# Reviewing a nanobody against a DUF4404 family protein

The site on this DUF4404 family protein from Actinomadura poses a problem of mixed charge. Its largely helical surface carries arginines and acidic residues close together, with a glycine and a threonine among them. A binder has to accommodate both signs of charge and offset the cost of taking these groups out of water.

Target sequence: MTQNQQINAGPPREVEEALARVERLLDAHAGDLDEPGRARRDLADVREEADSDDPDTERMEGALTRLGRRVTGVAVLAEAVHALGTAIGVGG

Starting nanobody (VHH) sequence: DVQLQASGGGSVQAGGSLRLSCVASQNLDDDAYLGWYRQVPGSQRERVALIVDDVTKYAGSVEGRFTISRDNAKNSIYLQMNNLKPEDSAVYYCRALDGGSYWGQGTQVTVSS

Structure prediction before any mutation:
């Protein structure tokens, strides 16, 4: 929700919703992944950059690319990661 | 403190090929963000190729002609440049994002018509 200037700092509403959705789905599907720890690290990196005052878009692109590769076997999670990349403007 | 050493640049006629190499002084994560960039005087540095894990991406102007690759055992990143054009003339830089952000010193590529 980015309609008002008084809303606390953080990523745009669309990005926050997409991040939160991936976080929930990763928790729900971690057991279906080969390397869930690396997936969690990559998602945390995206959140850290998205929350920062000076986001590094290439760091986010790298983290999202790694995460997308790790989640290809779980369709709903792969779609959520793709939507996150689109919301950030670095997904393909 | 990672140092990147780029090499393999030179002069070539249009239609020719060059292979750039970039060697890191220390091990990089197997899924680090690795890229090749180029810059002509008076322009912004542009990314021409990216590899993250085994995923590759290319600028449209070089797609089909350039190939990025990595050899993790040699801590090396490569750019194979085929069918070179005069507009490919630039200083080429390698970059690694692996905790920190590191750049090579650049290597000159000059393509004459």
């Amino acid at each position: 929700m980015t309609q008002n200037q008084q809303i606390n700092a953080g990523p745009p509403r669309e990005v926050e919703e997409a991040l939160a959705r991936v976080e929930r789905l990763l928790d729900a599907h971690a057991g279906d992944l080969d390397e869930p720890g690396r997936a969690r690290r990559d998602l945390a990196d995206v959140r850290e950059e998205a929350d920062s005052d000076d986001p590094d878009t290439e760091r986010m692109e790298g983290a999202l690319t790694r995460l997308g590769r790790r989640v290809t076997g779980v369709a709903v999670l792969a779609e959520a990661v793709h939507a996150l990349g689109t919301a950030i403007g670095v997904g393909g | 403190d990672v140092q990147l050493q780029a090499s393999g640049g030179g002069s070539v006629q249009a239609g020719g090929s060059l292979r750039l190499s970039c060697v890191a002084s220390q091990n990089l994560d197997d899924d680090a963000y690795l890229g090749w960039y180029r810059q002509v005087p008076g322009s912004q540095r542009e990314r021409v190729a990216l590899i993250v894990d085994d995923v590759t991406k290319y600028a449209g102007s070089v797609e089909g002609r350039f190939t990025i690759s990595r050899d993790n055992a040699k801590n090396s990143i490569y750019l194979q440049m085929n069918n070179l054009k005069p507009e490919d003339s630039a200083v080429y830089y390698c970059r690694a994002l692996d905790g920190g952000s590191y750049w090579g010193q650049g290597t000159q590529v000059t393509v004459s018509s």

Residues are numbered sequentially along each chain, with no antibody numbering scheme. All structures and binding effects here are computed, and none has been tested by experiment. Each trial changes the parent, meaning the best design so far, and is compared with it.

## The charged contacts of CDR1 and CDR3

Trial 1. Owing to D31S/G99N, the complex is predicted to weaken greatly. In the parent, CDR1 residue D31 forms salt bridges with target R38, R41 and R70, and both packs against target R66 and makes a backbone hydrogen bond to it. G99, in CDR3, has a backbone hydrogen bond to target R59. The variant cannot be placed reliably on the target. Taking a carboxylate out of an arginine cluster is a plausible cause, although this trial cannot separate the changes.

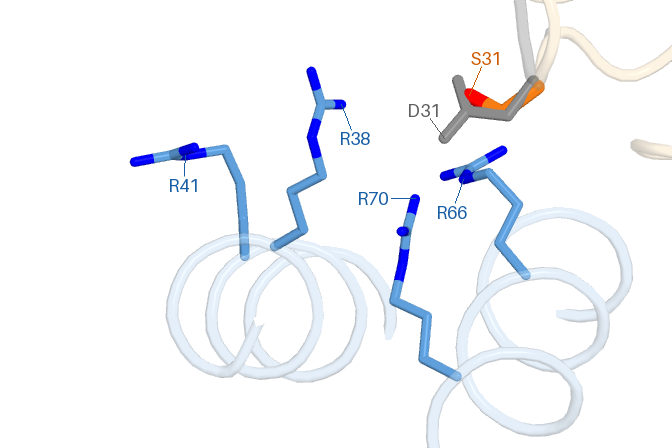
Binder change D31S beside target R38, R41, R66 and R70, with the old side chain in gray, the new one in orange and target residues in blue. Only one of the repeated predictions is pictured each time, with dashes for its possible hydrogen bonds; the discussion ignores those that don't recur across predictions.

Trial 2. Against the parent, D53G/R95I is predicted to make a far poorer binder. CDR2 residue D53 only grazes target R69, while CDR3 residue R95 forms a salt bridge with target E58. No dependable binding geometry emerges. Isoleucine cannot pair with a glutamate, and glycine may loosen CDR2, so either change could contribute.

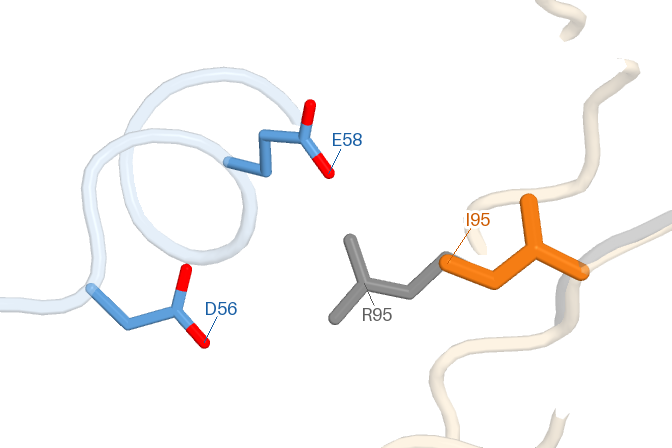
R95I near target D56 and E58, with the variant laid onto the parent's pose.

Trial 3. G100I/S101F in the binder is predicted to give much weaker binding than the parent. Both CDR3 residues sit at the fringe of the interface, just brushing target R59, and the variant's position is uncertain. Such faint contacts do not explain the loss. Bulky hydrophobic side chains may crowd the loop or alter its shape.

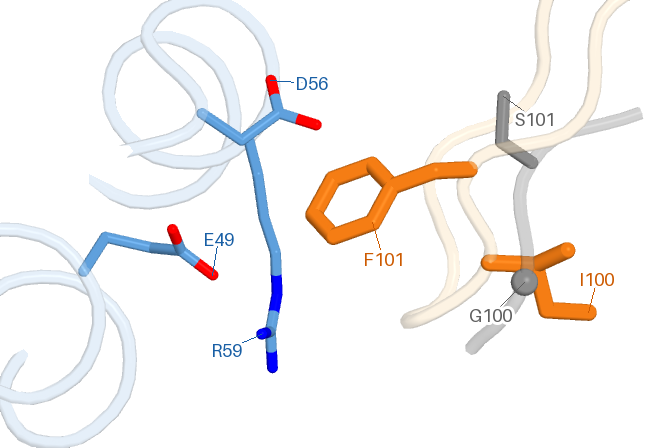
G100I/S101F with target E49, D56 and R59.

## Packing against the target helix

Trial 4. With V52W/V55N, the modeled complex weakens sharply. The parent's CDR2 valines lie against the helix, V52 on target T65 and R66, and V55 on T65 and R69. Valine suits the methyl group of threonine and the aliphatic stems of arginines. The variant finds no settled orientation, perhaps because tryptophan needs more room or because asparagine puts a polar group on this patch.

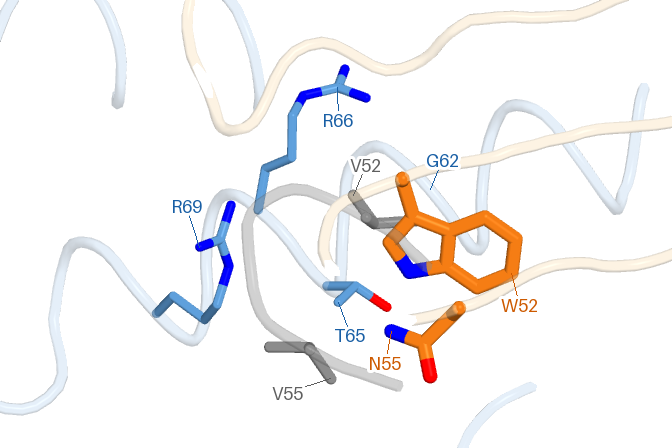
V52W/V55N facing target G62, T65, R66 and R69.

Trial 5. Y33F is predicted to leave binding about the same, and the parent is kept. In CDR1, Y33 packs against target E58 and hydrogen-bonds to it. Phenylalanine keeps the packing but lacks the hydroxyl, and binder framework residue R47 gains a salt bridge with E58. That new pairing may compensate for the lost hydrogen bond.

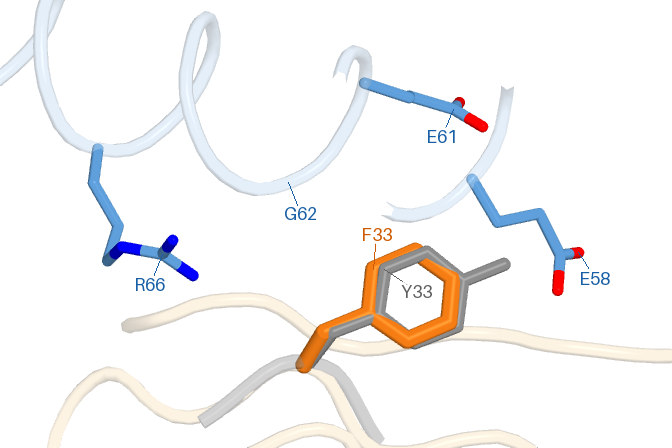
Y33F among target E58, E61, G62 and R66.

## The arginine-rich side of the site

Trial 6. D31S alone is expected to make a far poorer binder than the parent. As in trial 1, the variant has no trustworthy placement, so this change is enough to produce such a loss without G99N. Serine can hydrogen-bond, but it is shorter and neutral, and presumably cannot replace aspartate's salt bridges with target R38, R41 and R70.

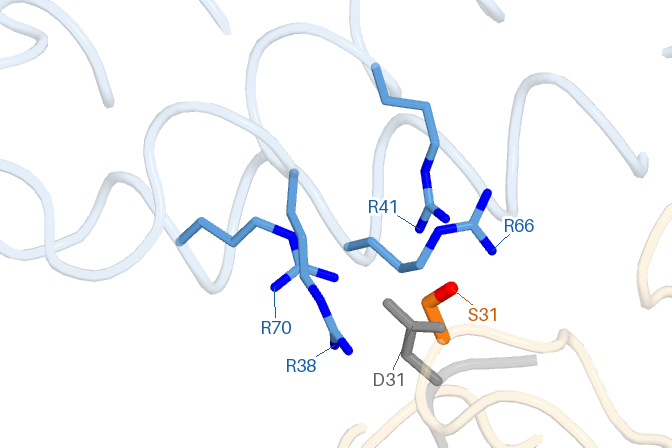
D31S laid onto the parent's pose, with target R38, R41, R66 and R70.

Trial 7. The changes V52A/V55Y weaken the predicted complex severely. The valine packing on target T65, R66 and R69 gives way to an unresolved binding mode. Alanine could leave a gap at position 52, while tyrosine could be too large at 55. Together with trial 4, this suggests a patch that is sensitive to side-chain shape.

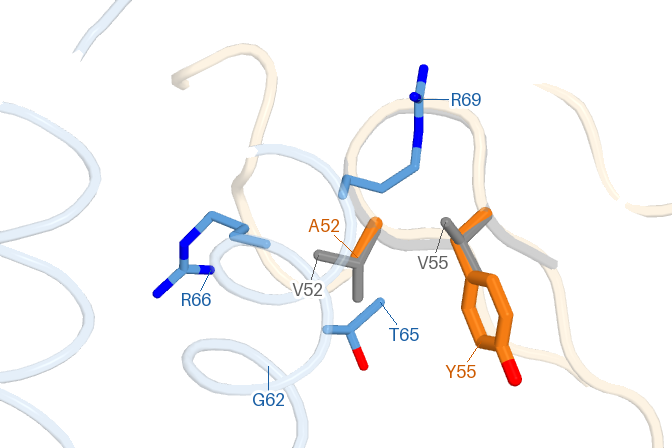
V52A/V55Y laid onto the parent's pose, with target G62, T65, R66 and R69.

Trial 8. Relative to the parent, D30E is expected to make a poorer binder. CDR1 residue D30 forms a salt bridge with target R38, whereas E30 holds no lasting target contact. Binder D31 also loses its bridge to R38, and binder Y33 its hydrogen bond to target E58. Since the charge is conserved, the extra methylene probably misplaces the carboxylate and disturbs the rest of the loop.

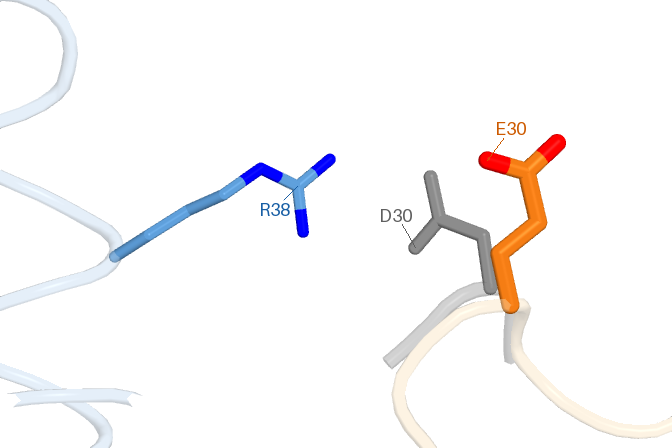
D30E beside target R38.

## The region around target E58 and R59

Trial 9. With V52W/R95Y, the nanobody is predicted to bind less well than the parent. The changes replace the valine that rests on target T65 and R66 and the arginine that pairs with target E58. The variant's orientation is too uncertain to assign new contacts. Crowding at 52 and loss of charge at 95 are both plausible costs.

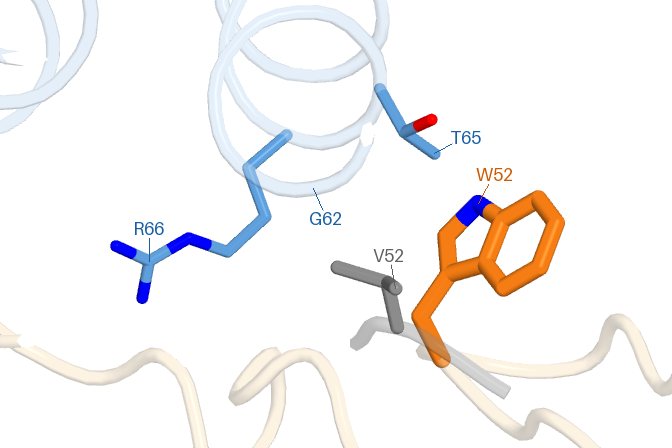
V52W with target G62, T65 and R66.

Trial 10. Owing to Y33F/R95P, the complex is computed to be much weaker. Target E58 loses both the hydroxyl of binder Y33 and the charge of binder R95, and no reliable complex is modeled. Because Y33F alone is tolerated, suspicion falls on R95P or on the combination. Proline also restricts the backbone and may distort the base of CDR3.

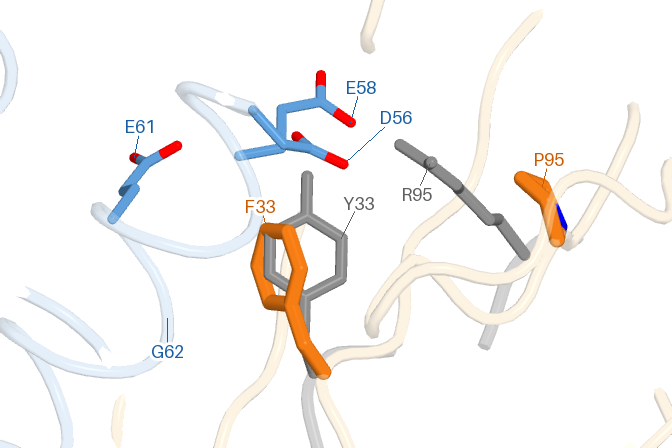
Y33F/R95P laid onto the parent's pose, with target D56, E58, E61 and G62.

Trial 11. Compared with the parent, V52L/L97D is predicted to bind far more weakly. Parent V52 packs on target T65 and R66, and CDR3 residue L97 lies against target E58 and R59. The variant does not dock convincingly. Aspartate at 97 would exchange nonpolar cover for a negative charge near E58, and leucine at 52 differs from valine in reach and branching.

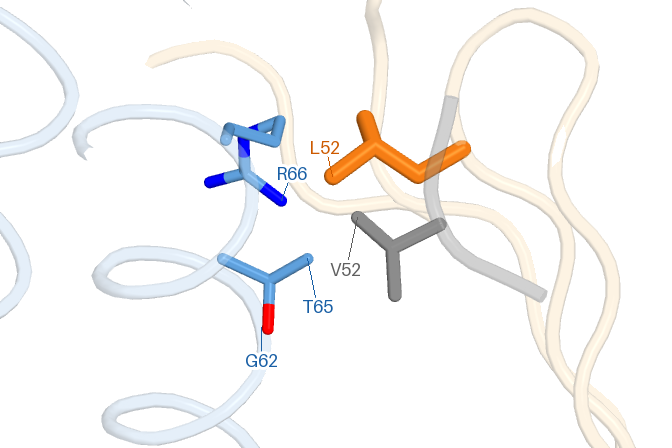
V52L next to target G62, T65 and R66.

Trial 12. L97N/G99K is expected to yield a much poorer binder than the parent. These CDR3 positions supply packing on target E58 and R59 and a backbone hydrogen bond to R59, and the variant's placement is again doubtful. Asparagine resembles leucine in size but is polar, which may spoil the packing. Lysine could also be repelled by R59.

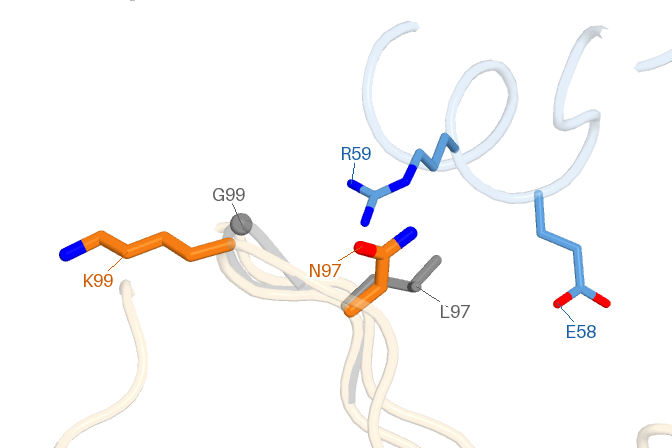
L97N/G99K laid onto the parent's pose, with target E58 and R59.

Trial 13. With R95K, the modeled complex strengthens, and this variant becomes the parent. Lysine keeps the salt bridge to target E58, a pairing that isoleucine, tyrosine and proline cannot make. The contacts do not show why it outperforms arginine. Its smaller charged group may simply fit better at the base of CDR3.

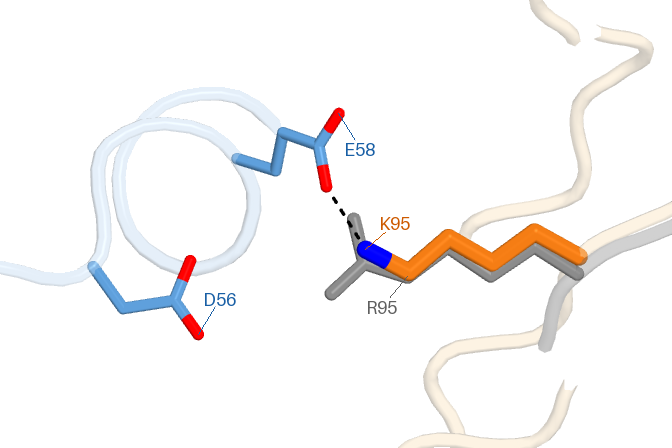
R95K near target D56 and E58.

## The CDR3 edge and its partners in other loops

Trial 14. Against the K95 parent, G99Y is predicted to leave binding essentially unchanged, and it is not carried forward. Y99 keeps the backbone hydrogen bond to target R59, and binder D98 gains one to the same residue. Position 99 can apparently hold a large side chain, consistent with a contact made through the main chain.

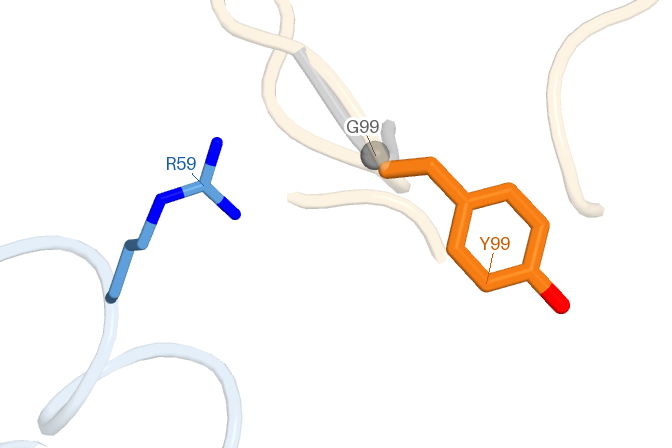
G99Y beside target R59.

Trial 15. D53N/G99L in the binder is computed to give far weaker binding than the parent. D53 has only a marginal contact with target R69, G99 hydrogen-bonds to target R59 through its backbone, and the variant has no well-defined position. Bulk alone at 99 is an unlikely cause, since tyrosine is tolerated. Both trials that neutralize D53 fare badly, so its charge may matter near the target's arginines, but neither isolates it.

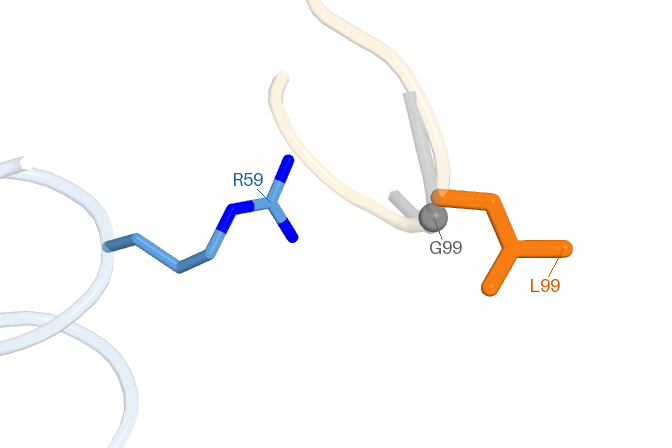
G99L beside target R59.

Trial 16. Owing to L50I/G99D, the predicted complex strengthens, and both changes pass into the parent. In CDR2, I50 touches target E61 as lightly as L50 does. D99 gives up the backbone hydrogen bond to target R59 and makes no persistent contact, while binder V52 gains packing on target G62. CDR2 may now sit closer to the helix, or aspartate may help at a distance, but neither change can be credited alone.

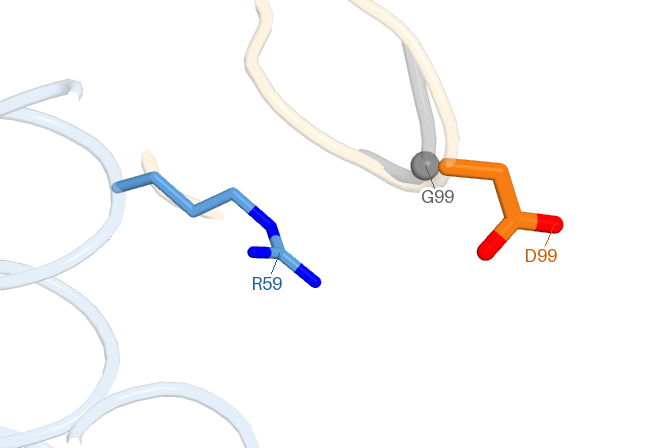
G99D with target R59.

## CDR1 across the acidic and basic patches

Trial 17. Y33F/G100R is predicted to make a better binder than the parent, and both changes are retained. As in trial 5, F33 keeps the packing on target E58 and loses the hydrogen bond, while binder R47 gains a salt bridge with E58. Neither glycine nor arginine at CDR3 position 100 touches the target consistently. Y33F is neutral on the earlier parent, so the gain may come from R100 or from the new context, and the contacts do not settle which.

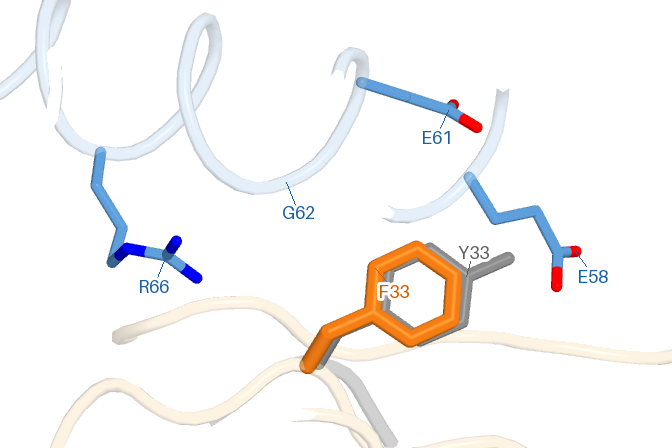
Y33F with target E58, E61, G62 and R66.

Trial 18. D30A/D31H is expected to produce a far poorer binder, and the parent stands. A30 loses the salt bridge to target R38 and makes no stable contact. In this parent, D31 bridges to target R38 and R70 and packs on R66, though it lies close to the like charge of target D42. H31 packs on R38 and R66, makes a backbone hydrogen bond to R66 and hydrogen-bonds to R70, while binder V55 loses its packing on target R69. The histidine's contacts apparently cannot make up for removing both carboxylates.

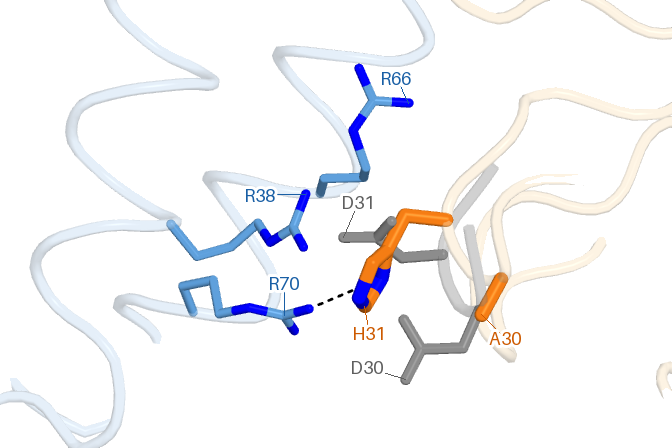
D30A/D31H facing target R38, R66 and R70.

## The interface as a whole

The best design is the one from trial 17, carrying Y33F/L50I/R95K/G99D/G100R. It is predicted to bind far better than the starting nanobody, and its interface is modeled with confidence.

Final sequence: DVQLQASGGGSVQAGGSLRLSCVASQNLDDDAFLGWYRQVPGSQRERVAIIVDDVTKYAGSVEGRFTISRDNAKNSIYLQMNNLKPEDSAVYYCKALDDRSYWGQGTQVTVSS

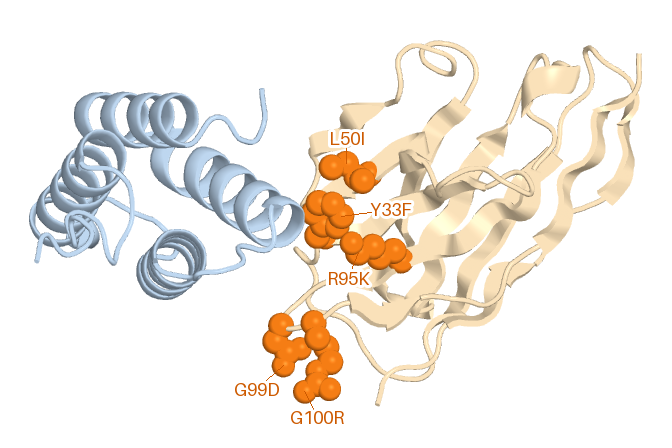
The whole final complex, with the target in pale blue, the binder in pale orange and side chains that differ from the start as orange spheres.

On the basic side of the site, the predictions favor short acidic side chains. Binder D30 pairs with target R38, D31 with R38 and R70, D53 with R70 in the final model, and D54 with R69. The evidence is clearest at 31, where serine alone is very costly, and at 30, where even glutamate is a step down.

On the acidic side, they favor positive partners. Binder K95 pairs with target E58, R47 with E58 and E61, and K57 with E61. Lysine is preferred to arginine at 95, and every variant lacking a cation there fares worse, though always alongside another change. An aromatic ring at binder 33 packs on E58 and needs no hydroxyl, while framework Y37 both packs on E58 and hydrogen-bonds to it. Binder positions 37, 47, 54 and 57 are never varied, so their roles rest on modeled contacts alone.

Between the charges, the models favor aliphatic packing: binder V52 on target G62, T65 and R66, V55 on T65 and R69, and L97 on E58 and R59. Position 99 is more permissive. The predictions argue against neutralizing the CDR1 aspartates or lengthening D30 and, on the evidence of paired changes, against resizing the CDR2 valines, making position 97 polar or placing bulky hydrophobic residues at both 100 and 101.